The target is a helix-turn-helix protein from Bacilli, possibly a single domain of it.

Target sequence: MLRIKELLEEKNISIYQLSKLTGLYDSTLNNIVNNSEANPTFNKICKIADALEVSLDELRGDKHDPH

Starting antibody Fv, numbered sequentially along each chain: VH: QVQLPESGPRLVKPSETLSLTCSVSGESISSSKNSYTWIRQHPGKGLEWIGNIFYDGSTSYSPSLKTRLTISIDTSKNQFYLRLNSATAADTAVYYCAREGQSEDSSGTVNFLMDVWGQGTTVTVSS VL: DIVMTQSPLSLPVTPGEPASISCRSSQSLENRVGRTLLDWYLQKPGQSPQLLIYLASNRFSGVPDRFSGSGSGTYFTLKISRVEAEDVGVYYCMQNLLAPLTFGQGTKVEIK

Computed backbone of the complex, before any changes:
């Protein structure tokens, strides 16, 4: 669902770096990035979007994506 | 109390691999949710971050060392390791391992501290 | 990489007098939740570095209250209100925001 792993790879940002930027535990972010069943809170999603400097839509990879 | 003694050969020949072990006591690497870090200090110089590793094996490396560097972990031995290939005299340093502890403040924000350091081990790269 | 620049590099002090060390970063050390990821370490002669201050201004457990940190953005200060003989050593600032983590050059504090 969420495109966080793809965005990290595109931006060359590690989970360690994301942890520093968001103030979230590395283990929490690792679960969000690698577990498709993860259910992060809206607040966590907002912190991740802010740290990656993307919109929530970009994080979702919704229908305005040409593919 | 957590302790992080470093160990390994004190003398390494040029072109060979520099290999060090950090033994973690006083906490379990697999359950602590901490990261573990290698830092070095060249003779008469300041501190240089090498890289870190989490209990799940994920790593972050200094770009200047990345092509020669491997940091690994063995949770069953409660140890983590440094391998630096193709050693040169420029790798002569005191090597420290450190724990980067993660703790949550009252606002729910996680903060990172290199709060426990090993005693350091000197490695000389010389023919 | 974030460059950390300390001043002065050598600081001879008289016991009982104040000392001040500055640290400048090449970019802001504030993370997205408003924390400043700047730490201070002391390395006493013959010892490993030890954490003094984290998040620019928080004293680590066991650190005497004569040590204080301040600053935000790109400029930071460590102050010792009254230097004691045990405070000699090399002080390092470190940015803890972006890998590779980087240290200032160090400030050697010694009794004159």
């Amino acid at each position: 669902m969420l495109r966080i792993k793809e965005l990290l790879e595109e931006k060359n940002i590690s989970i360690y770096q994301l942890s520093k930027l968001t103030g979230l535990y590395d283990s929490t972010l690792n679960n969000i990035v690698n577990n498709s069943e993860a259910n992060p809170t809206f607040n966590k999603i907002c912190k991740i979007a802010d740290a990656l400097e993307v919109s929530l839509d970009e994080l979702r990879g919704d229908k305005h994506d040409p593919h | 109390q957590v302790q992080l003694p470093e160990s390994g050969p004190r003398l390494v020949k040029p072109s060979e691999t520099l290999s060090l072990t950090c033994s973690v006591s006083g906490e379990s690497i697999s359950s602590s949710k901490n990261s573990y870090t290698w830092i070095r200090q060249h003779p008469g110089k300041g501190l240089e971050w090498i890289g870190n590793i989490f209990y799940d094996g994920s790593t972050s490396y200094s770009p200047s060392l990345k092509t020669r560097l491997t940091i690994s972990i063995d949770t069953s031995k409660n140890q983590f390791y440094l391998r630096l290939n193709s050693a040169t005299a420029a790798d002569t340093a005191v090597y420290y391992c450190a724990r980067e502890g993660q703790s949550e403040d009252s606002s729910g924000t996680v903060n990172f501290l290199m709060d426990v350091w090993g005693q350091g081990t000197t490695v000389t790269v010389s023919s | 990489d974030i460059v950390m620049t300390q001043s002065p590099l050598s600081l001879p002090v008289t016991p009982g007098e104040p000392a001040s060390i500055s640290c400048r970063s090449s970019q802001s050390l504030e993370n997205r939740v408003g924390r400043t990821l700047l730490d201070w370490y002391l390395q006493k002669p013959g010892q490993s570095p030890q954490l003094l201050i984290y998040l620019a201004s928080n004293r680590f457990s066991g650190v005497p209250d004569r040590f204080s940190g301040s600053g935000s953005g790109t400029y930071f200060t460590l102050k010792i209100s009254r230097v004691e003989a045990e405070d000699v050593g090399v002080y390092y600032c470190m940015q803890n925001l972006l890998a590779p983590l980087t240290f200032g050059q160090g400030t050697k504090v010694e009794i004159k």

However plausible they seem, all structures and binding effects here are computed predictions, not measurements.

## Heavy-chain E100I

Is binding predicted to survive E100I? No, it falls sharply. In the reference (the best design so far), this CDR-H3 glutamate lies against target Y16, hydrogen-bonds to it and forms a salt bridge with target K20. Isoleucine can make neither polar interaction, which probably explains why the candidate cannot be placed reliably on the target.

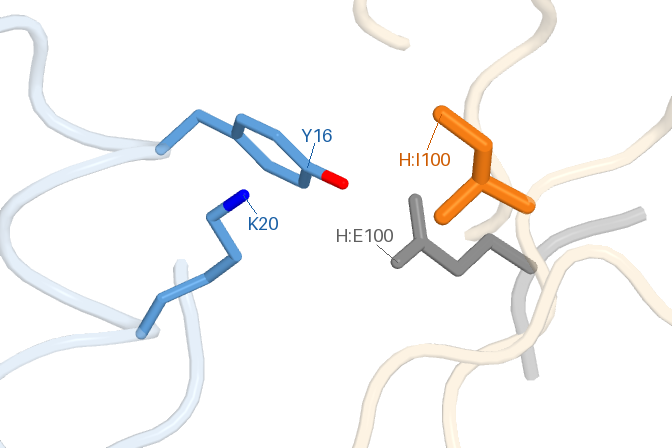
Heavy-chain E100I beside target Y16 and K20, with the old side chain gray, the new one orange and target residues blue. Here and below, any dashes link polar atoms that lie close in one sampled model; the text follows the consensus of the predictions, so the two can differ.

## Heavy-chain E100R

Is the E100R candidate expected to be a weaker or stronger partner? Much weaker, it appears, and its binding arrangement is also uncertain. Arginine is polar, but would bring positive charge toward target K20. Together, the two substitutions suggest that this site needs glutamate's negative charge.

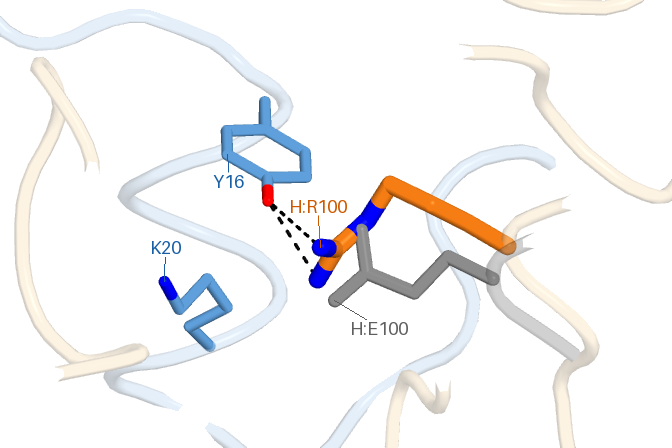
Heavy-chain E100R with target Y16 and K20.

## Heavy-chain S58F

True or false: S58F would boost predicted affinity. True, it goes up. The CDR-H2 serine has no lasting contact with the target, whereas phenylalanine reaches target N30, and heavy-chain S60 now meets target Y16. The larger side chain plausibly covers unused surface. This candidate becomes the reference.

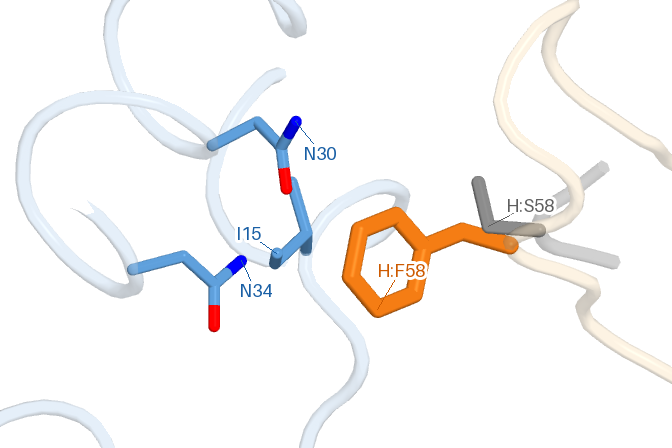
Heavy-chain S58F with target I15, N30 and N34.

## Light-chain L97F

What is the net effect of L97F on modelled binding? A loss. Both residues touch target L21 from CDR-L3, but the backbone hydrogen bond from this position to target Q17 disappears. Light-chain N31 also lets go of target K20 and L21. Despite new CDR-H3 contacts, the ring seems to crowd the light chain's fit.

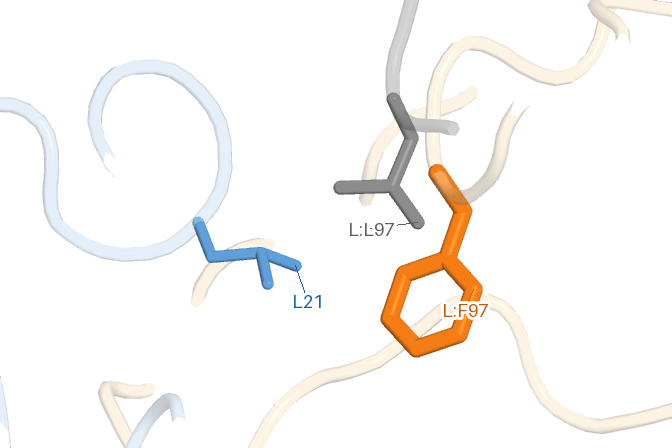
Light-chain L97F with target L21.

## Heavy-chain E104Y

Does predicted binding hold up with E104Y? No, it is reduced. Tyrosine rests on target Y25 as the CDR-H3 glutamate does, but the antibody shifts. Heavy-chain N52 leaves target Y16 and heavy-chain F54 leaves target D26, while other residues pick up contacts with both. Accommodating the ring may force a less favorable fit.

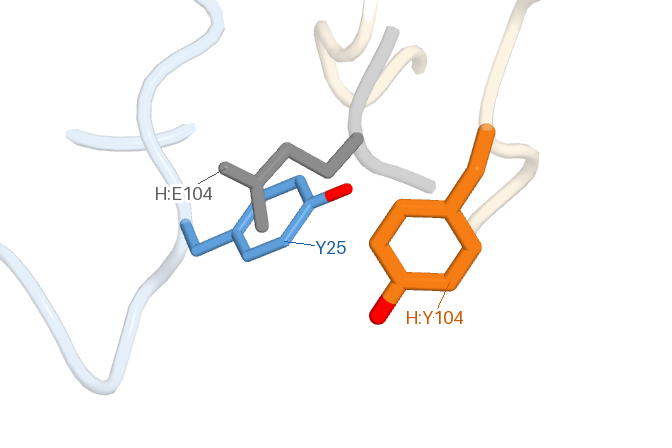
Heavy-chain E104Y with target Y25, the old binder laid onto the new pose.

## Heavy-chain F112Y

Does F112Y make a weaker or stronger partner in the model? Weaker, it appears. The CDR-H3 ring stays against target S19 and K20, and adds contact with target Y16 and a hydrogen bond to S19. Elsewhere, heavy-chain S60 loses Y16 amid other rearrangements. The contacts give no clear cause, though burying a hydroxyl can cost more than its bond repays.

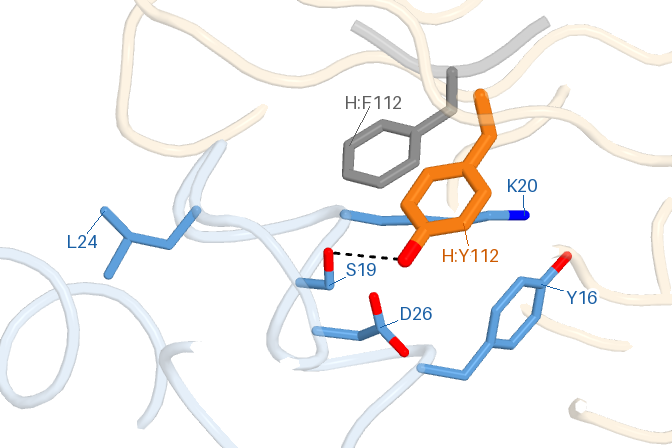
Heavy-chain F112Y with target Y16, S19, K20, L24 and D26.

## Light-chain N96S

True or false: N96S would raise computed affinity. False; it goes down. This CDR-L3 asparagine hydrogen-bonds to target K20 through both its backbone and its side chain. Serine only grazes the lysine, so it is probably too short to hold it in place.

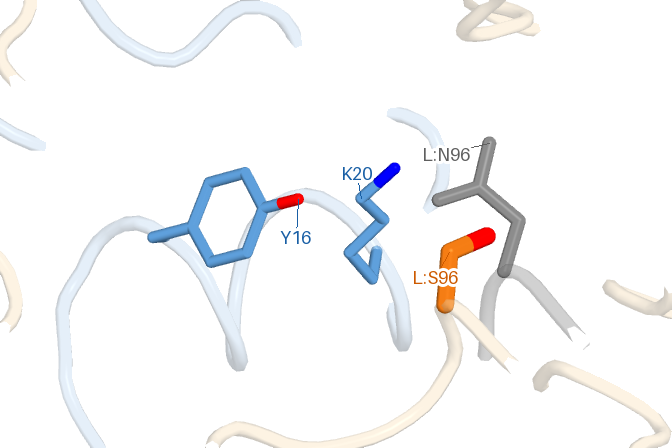
Light-chain N96S with target Y16 and K20.

## Heavy-chain F54L

How does F54L change predicted binding overall? It brings a gain. Leucine keeps this CDR-H2 position against target Y16 and D26. Around it, heavy-chain Q102 gains a hydrogen bond to D26, heavy-chain Y55 reaches target S27, and heavy-chain D56 no longer sits near the like-charged D26, although heavy-chain F58 loses target N30. The smaller side chain may let the loops settle more comfortably. The reference now carries heavy-chain F54L + S58F.

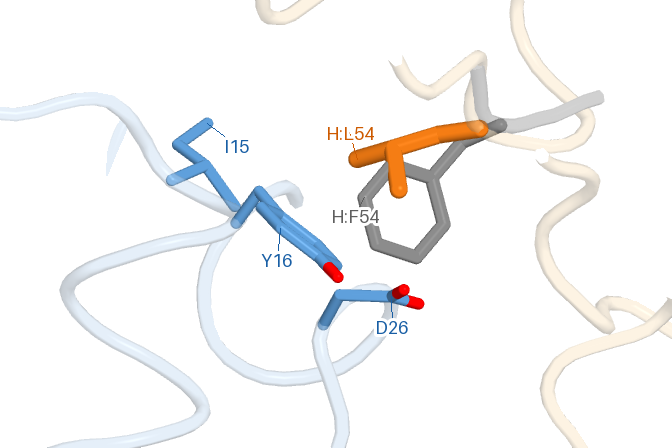
Heavy-chain F54L with target I15, Y16 and D26.

## Heavy-chain N52Q

Is modelled binding preserved with N52Q? No, it is greatly reduced. Glutamine keeps the CDR-H2 contact with target Y16 and adds a hydrogen bond to it, but the backbone of light-chain A99 loses its bond to target Q17. The extra length may nudge this target helix out of place.

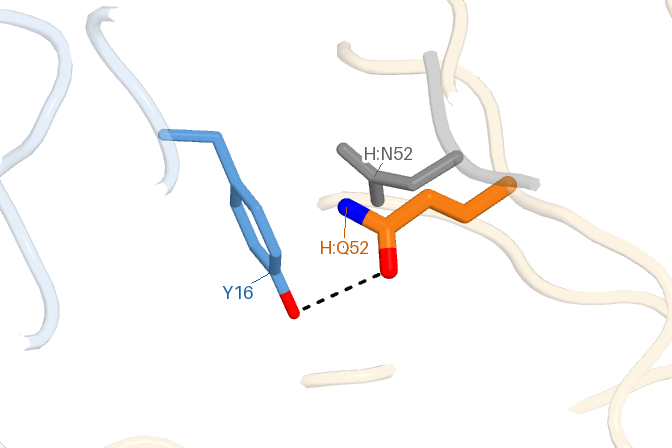
Heavy-chain N52Q with target Y16.

## Heavy-chain Q102L

Should we expect a weaker or stronger partner from Q102L? A weaker one. The CDR-H3 glutamine lies on target Y25 and hydrogen-bonds to both the backbone and the side chain of target D26. Leucine retains only the Y25 contact, and new hydrogen bonds from heavy-chain N52 and E104 apparently fail to compensate.

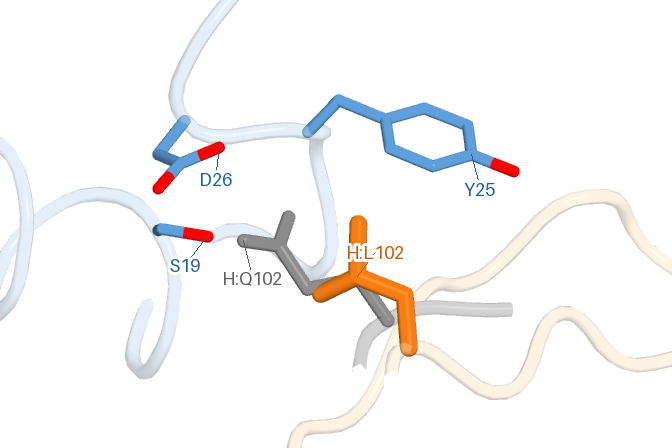
Heavy-chain Q102L with target S19, Y25 and D26.

## Heavy-chain N52V

True or false: N52V would improve predicted affinity. False; it stays about level. Valine sits against target Y16 just as asparagine does. Set beside the glutamine result, this suggests that compactness matters more here than polarity. The reference keeps asparagine.

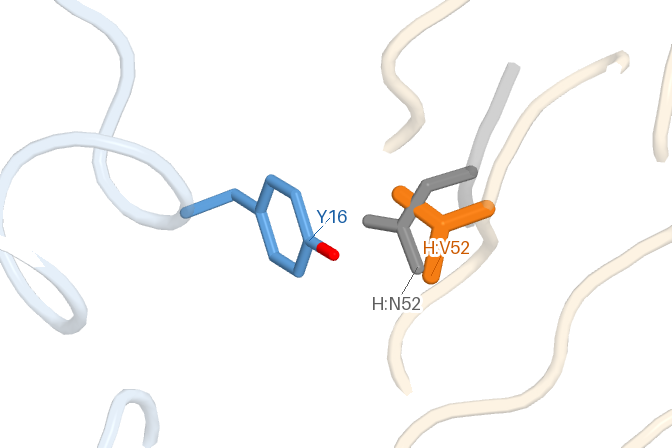
Heavy-chain N52V with target Y16.

## Heavy-chain V110L

What does V110L do to computed binding on balance? It causes a large loss. The CDR-H3 valine nestles against the target loop at G23, L24 and Y25, with a hydrogen bond between its backbone and that of G23. Leucine keeps only Y25, and bonds elsewhere to target Q17 and the D26 backbone vanish too. The longer side chain probably does not fit this close approach.

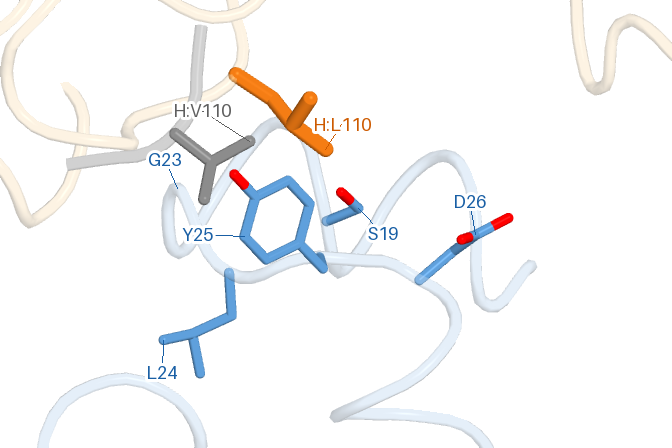
Heavy-chain V110L with target S19, G23, L24, Y25 and D26.

## Light-chain R32V

Is predicted binding preserved with R32V? Preserved and improved. The CDR-L1 arginine touches target L21 and A51 and forms a salt bridge with target E53. Valine gives up that bridge, keeps the backbone hydrogen bond to L21, and fits against target T22, K47, D50 and A51. Close packing may be worth more here than a flexible charge pair. The substitution joins the reference.

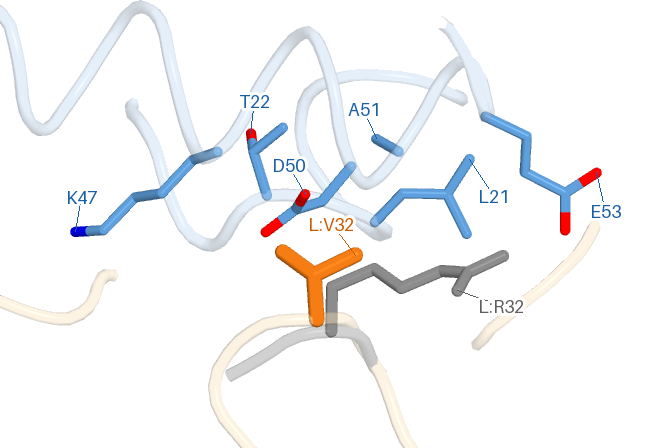
Light-chain R32V with target L21, T22, K47, D50, A51 and E53.

## Heavy-chain Q102F

Is the Q102F candidate modelled as a weaker or stronger partner? Weaker, it appears. Like leucine, phenylalanine keeps contact with target Y25 but loses both hydrogen bonds to target D26, while heavy-chain E104 gains one to Y25. An aromatic ring seems no replacement for the amide's polar contacts.

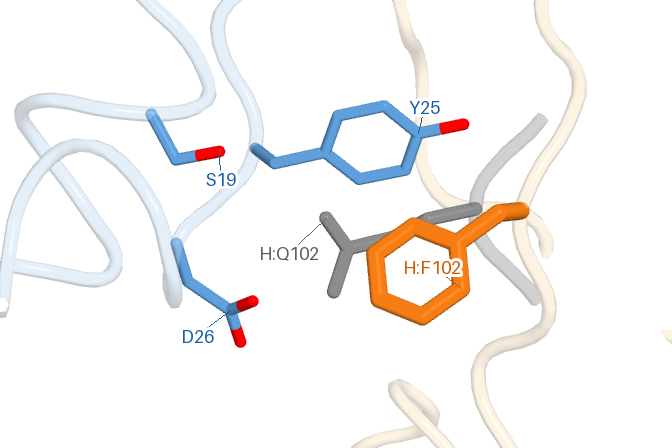
Heavy-chain Q102F with target S19, Y25 and D26.

## Light-chain V33L

True or false: V33L would increase expected affinity. False; it drops. The CDR-L1 valine touches target K47, and leucine keeps that contact while also reaching target T22. No contact is lost, so the contacts alone leave this decline unexplained.

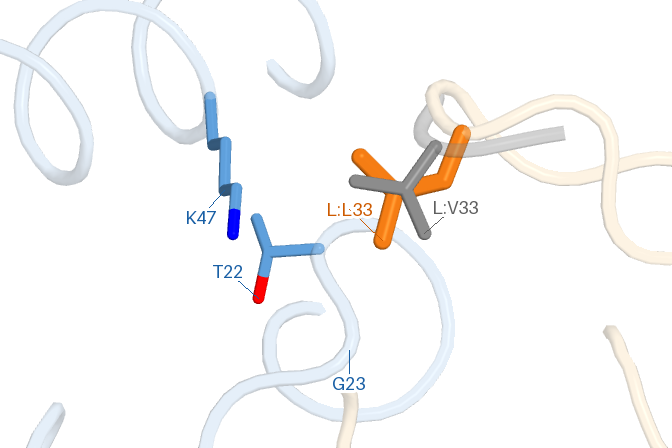
Light-chain V33L with target T22, G23 and K47.

## Light-chain N31S

What is the net predicted effect of N31S? A large loss in binding. Serine still touches target L21 but lacks asparagine's hydrogen bond to the backbone of target K20. Neighboring light-chain V32 also loses target T22 and K47, though light-chain V33 picks up T22. The asparagine likely anchors CDR-L1 to the end of the helix.

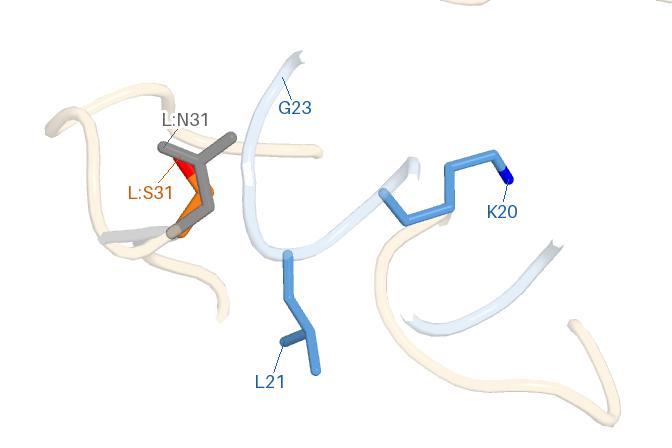
Light-chain N31S with target K20, L21 and G23.

## Heavy-chain V110R

Does computed binding withstand V110R? No, it is greatly reduced. Arginine keeps the backbone bond to target G23 and the contact with target Y25, and adds a salt bridge to target D26. Like leucine, however, it loses the packing against G23 and target L24, and heavy-chain Q102 loses its bond to the D26 backbone. Both results point to a need for valine's compact shape.

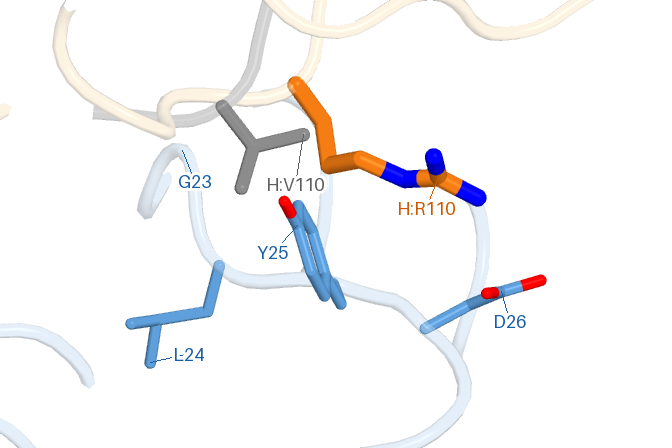
Heavy-chain V110R with target G23, L24, Y25 and D26.

## The resulting design

The best design combines heavy-chain F54L + S58F with light-chain R32V. Its interface is modelled with confidence, and it is predicted to bind far better than the start. Heavy-chain F58 now rests on target S14, so its earlier contact with target N30 appears dispensable.

Its sequence: VH: QVQLPESGPRLVKPSETLSLTCSVSGESISSSKNSYTWIRQHPGKGLEWIGNILYDGFTSYSPSLKTRLTISIDTSKNQFYLRLNSATAADTAVYYCAREGQSEDSSGTVNFLMDVWGQGTTVTVSS VL: DIVMTQSPLSLPVTPGEPASISCRSSQSLENVVGRTLLDWYLQKPGQSPQLLIYLASNRFSGVPDRFSGSGSGTYFTLKISRVEAEDVGVYYCMQNLLAPLTFGQGTKVEIK

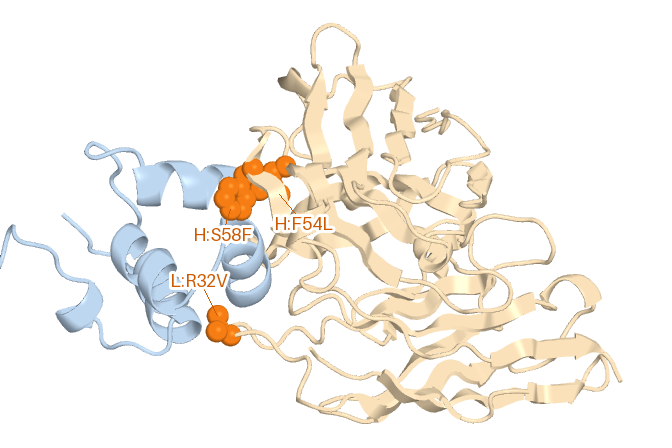
The whole final complex, with the target pale blue, the binder pale orange and side chains that differ from the start as orange spheres.

## What does this target want from a binder?

Around target Y16 and K20, the predictions favor an acidic side chain at heavy-chain 100, phenylalanine at heavy-chain 112, and hydrogen-bonding asparagines at light-chain 31 and 96. In CDR-H2 they favor a compact residue at heavy-chain 52, leucine at 54 and phenylalanine at 58.

Along target G23 to D26, they favor valine at heavy-chain 110 for a close fit and glutamine at heavy-chain 102 for its hydrogen bonds. Near target L21, T22 and K47, valines suit light-chain 32 and 33.

They disfavor removing or reversing the charge facing target K20, shortening the light-chain asparagines, and making heavy-chain 102 hydrophobic. They also argue against longer or bulkier replacements at heavy-chain 52, 104, 110 and 112 or light-chain 33 and 97, even when these bring an extra hydrogen bond or salt bridge.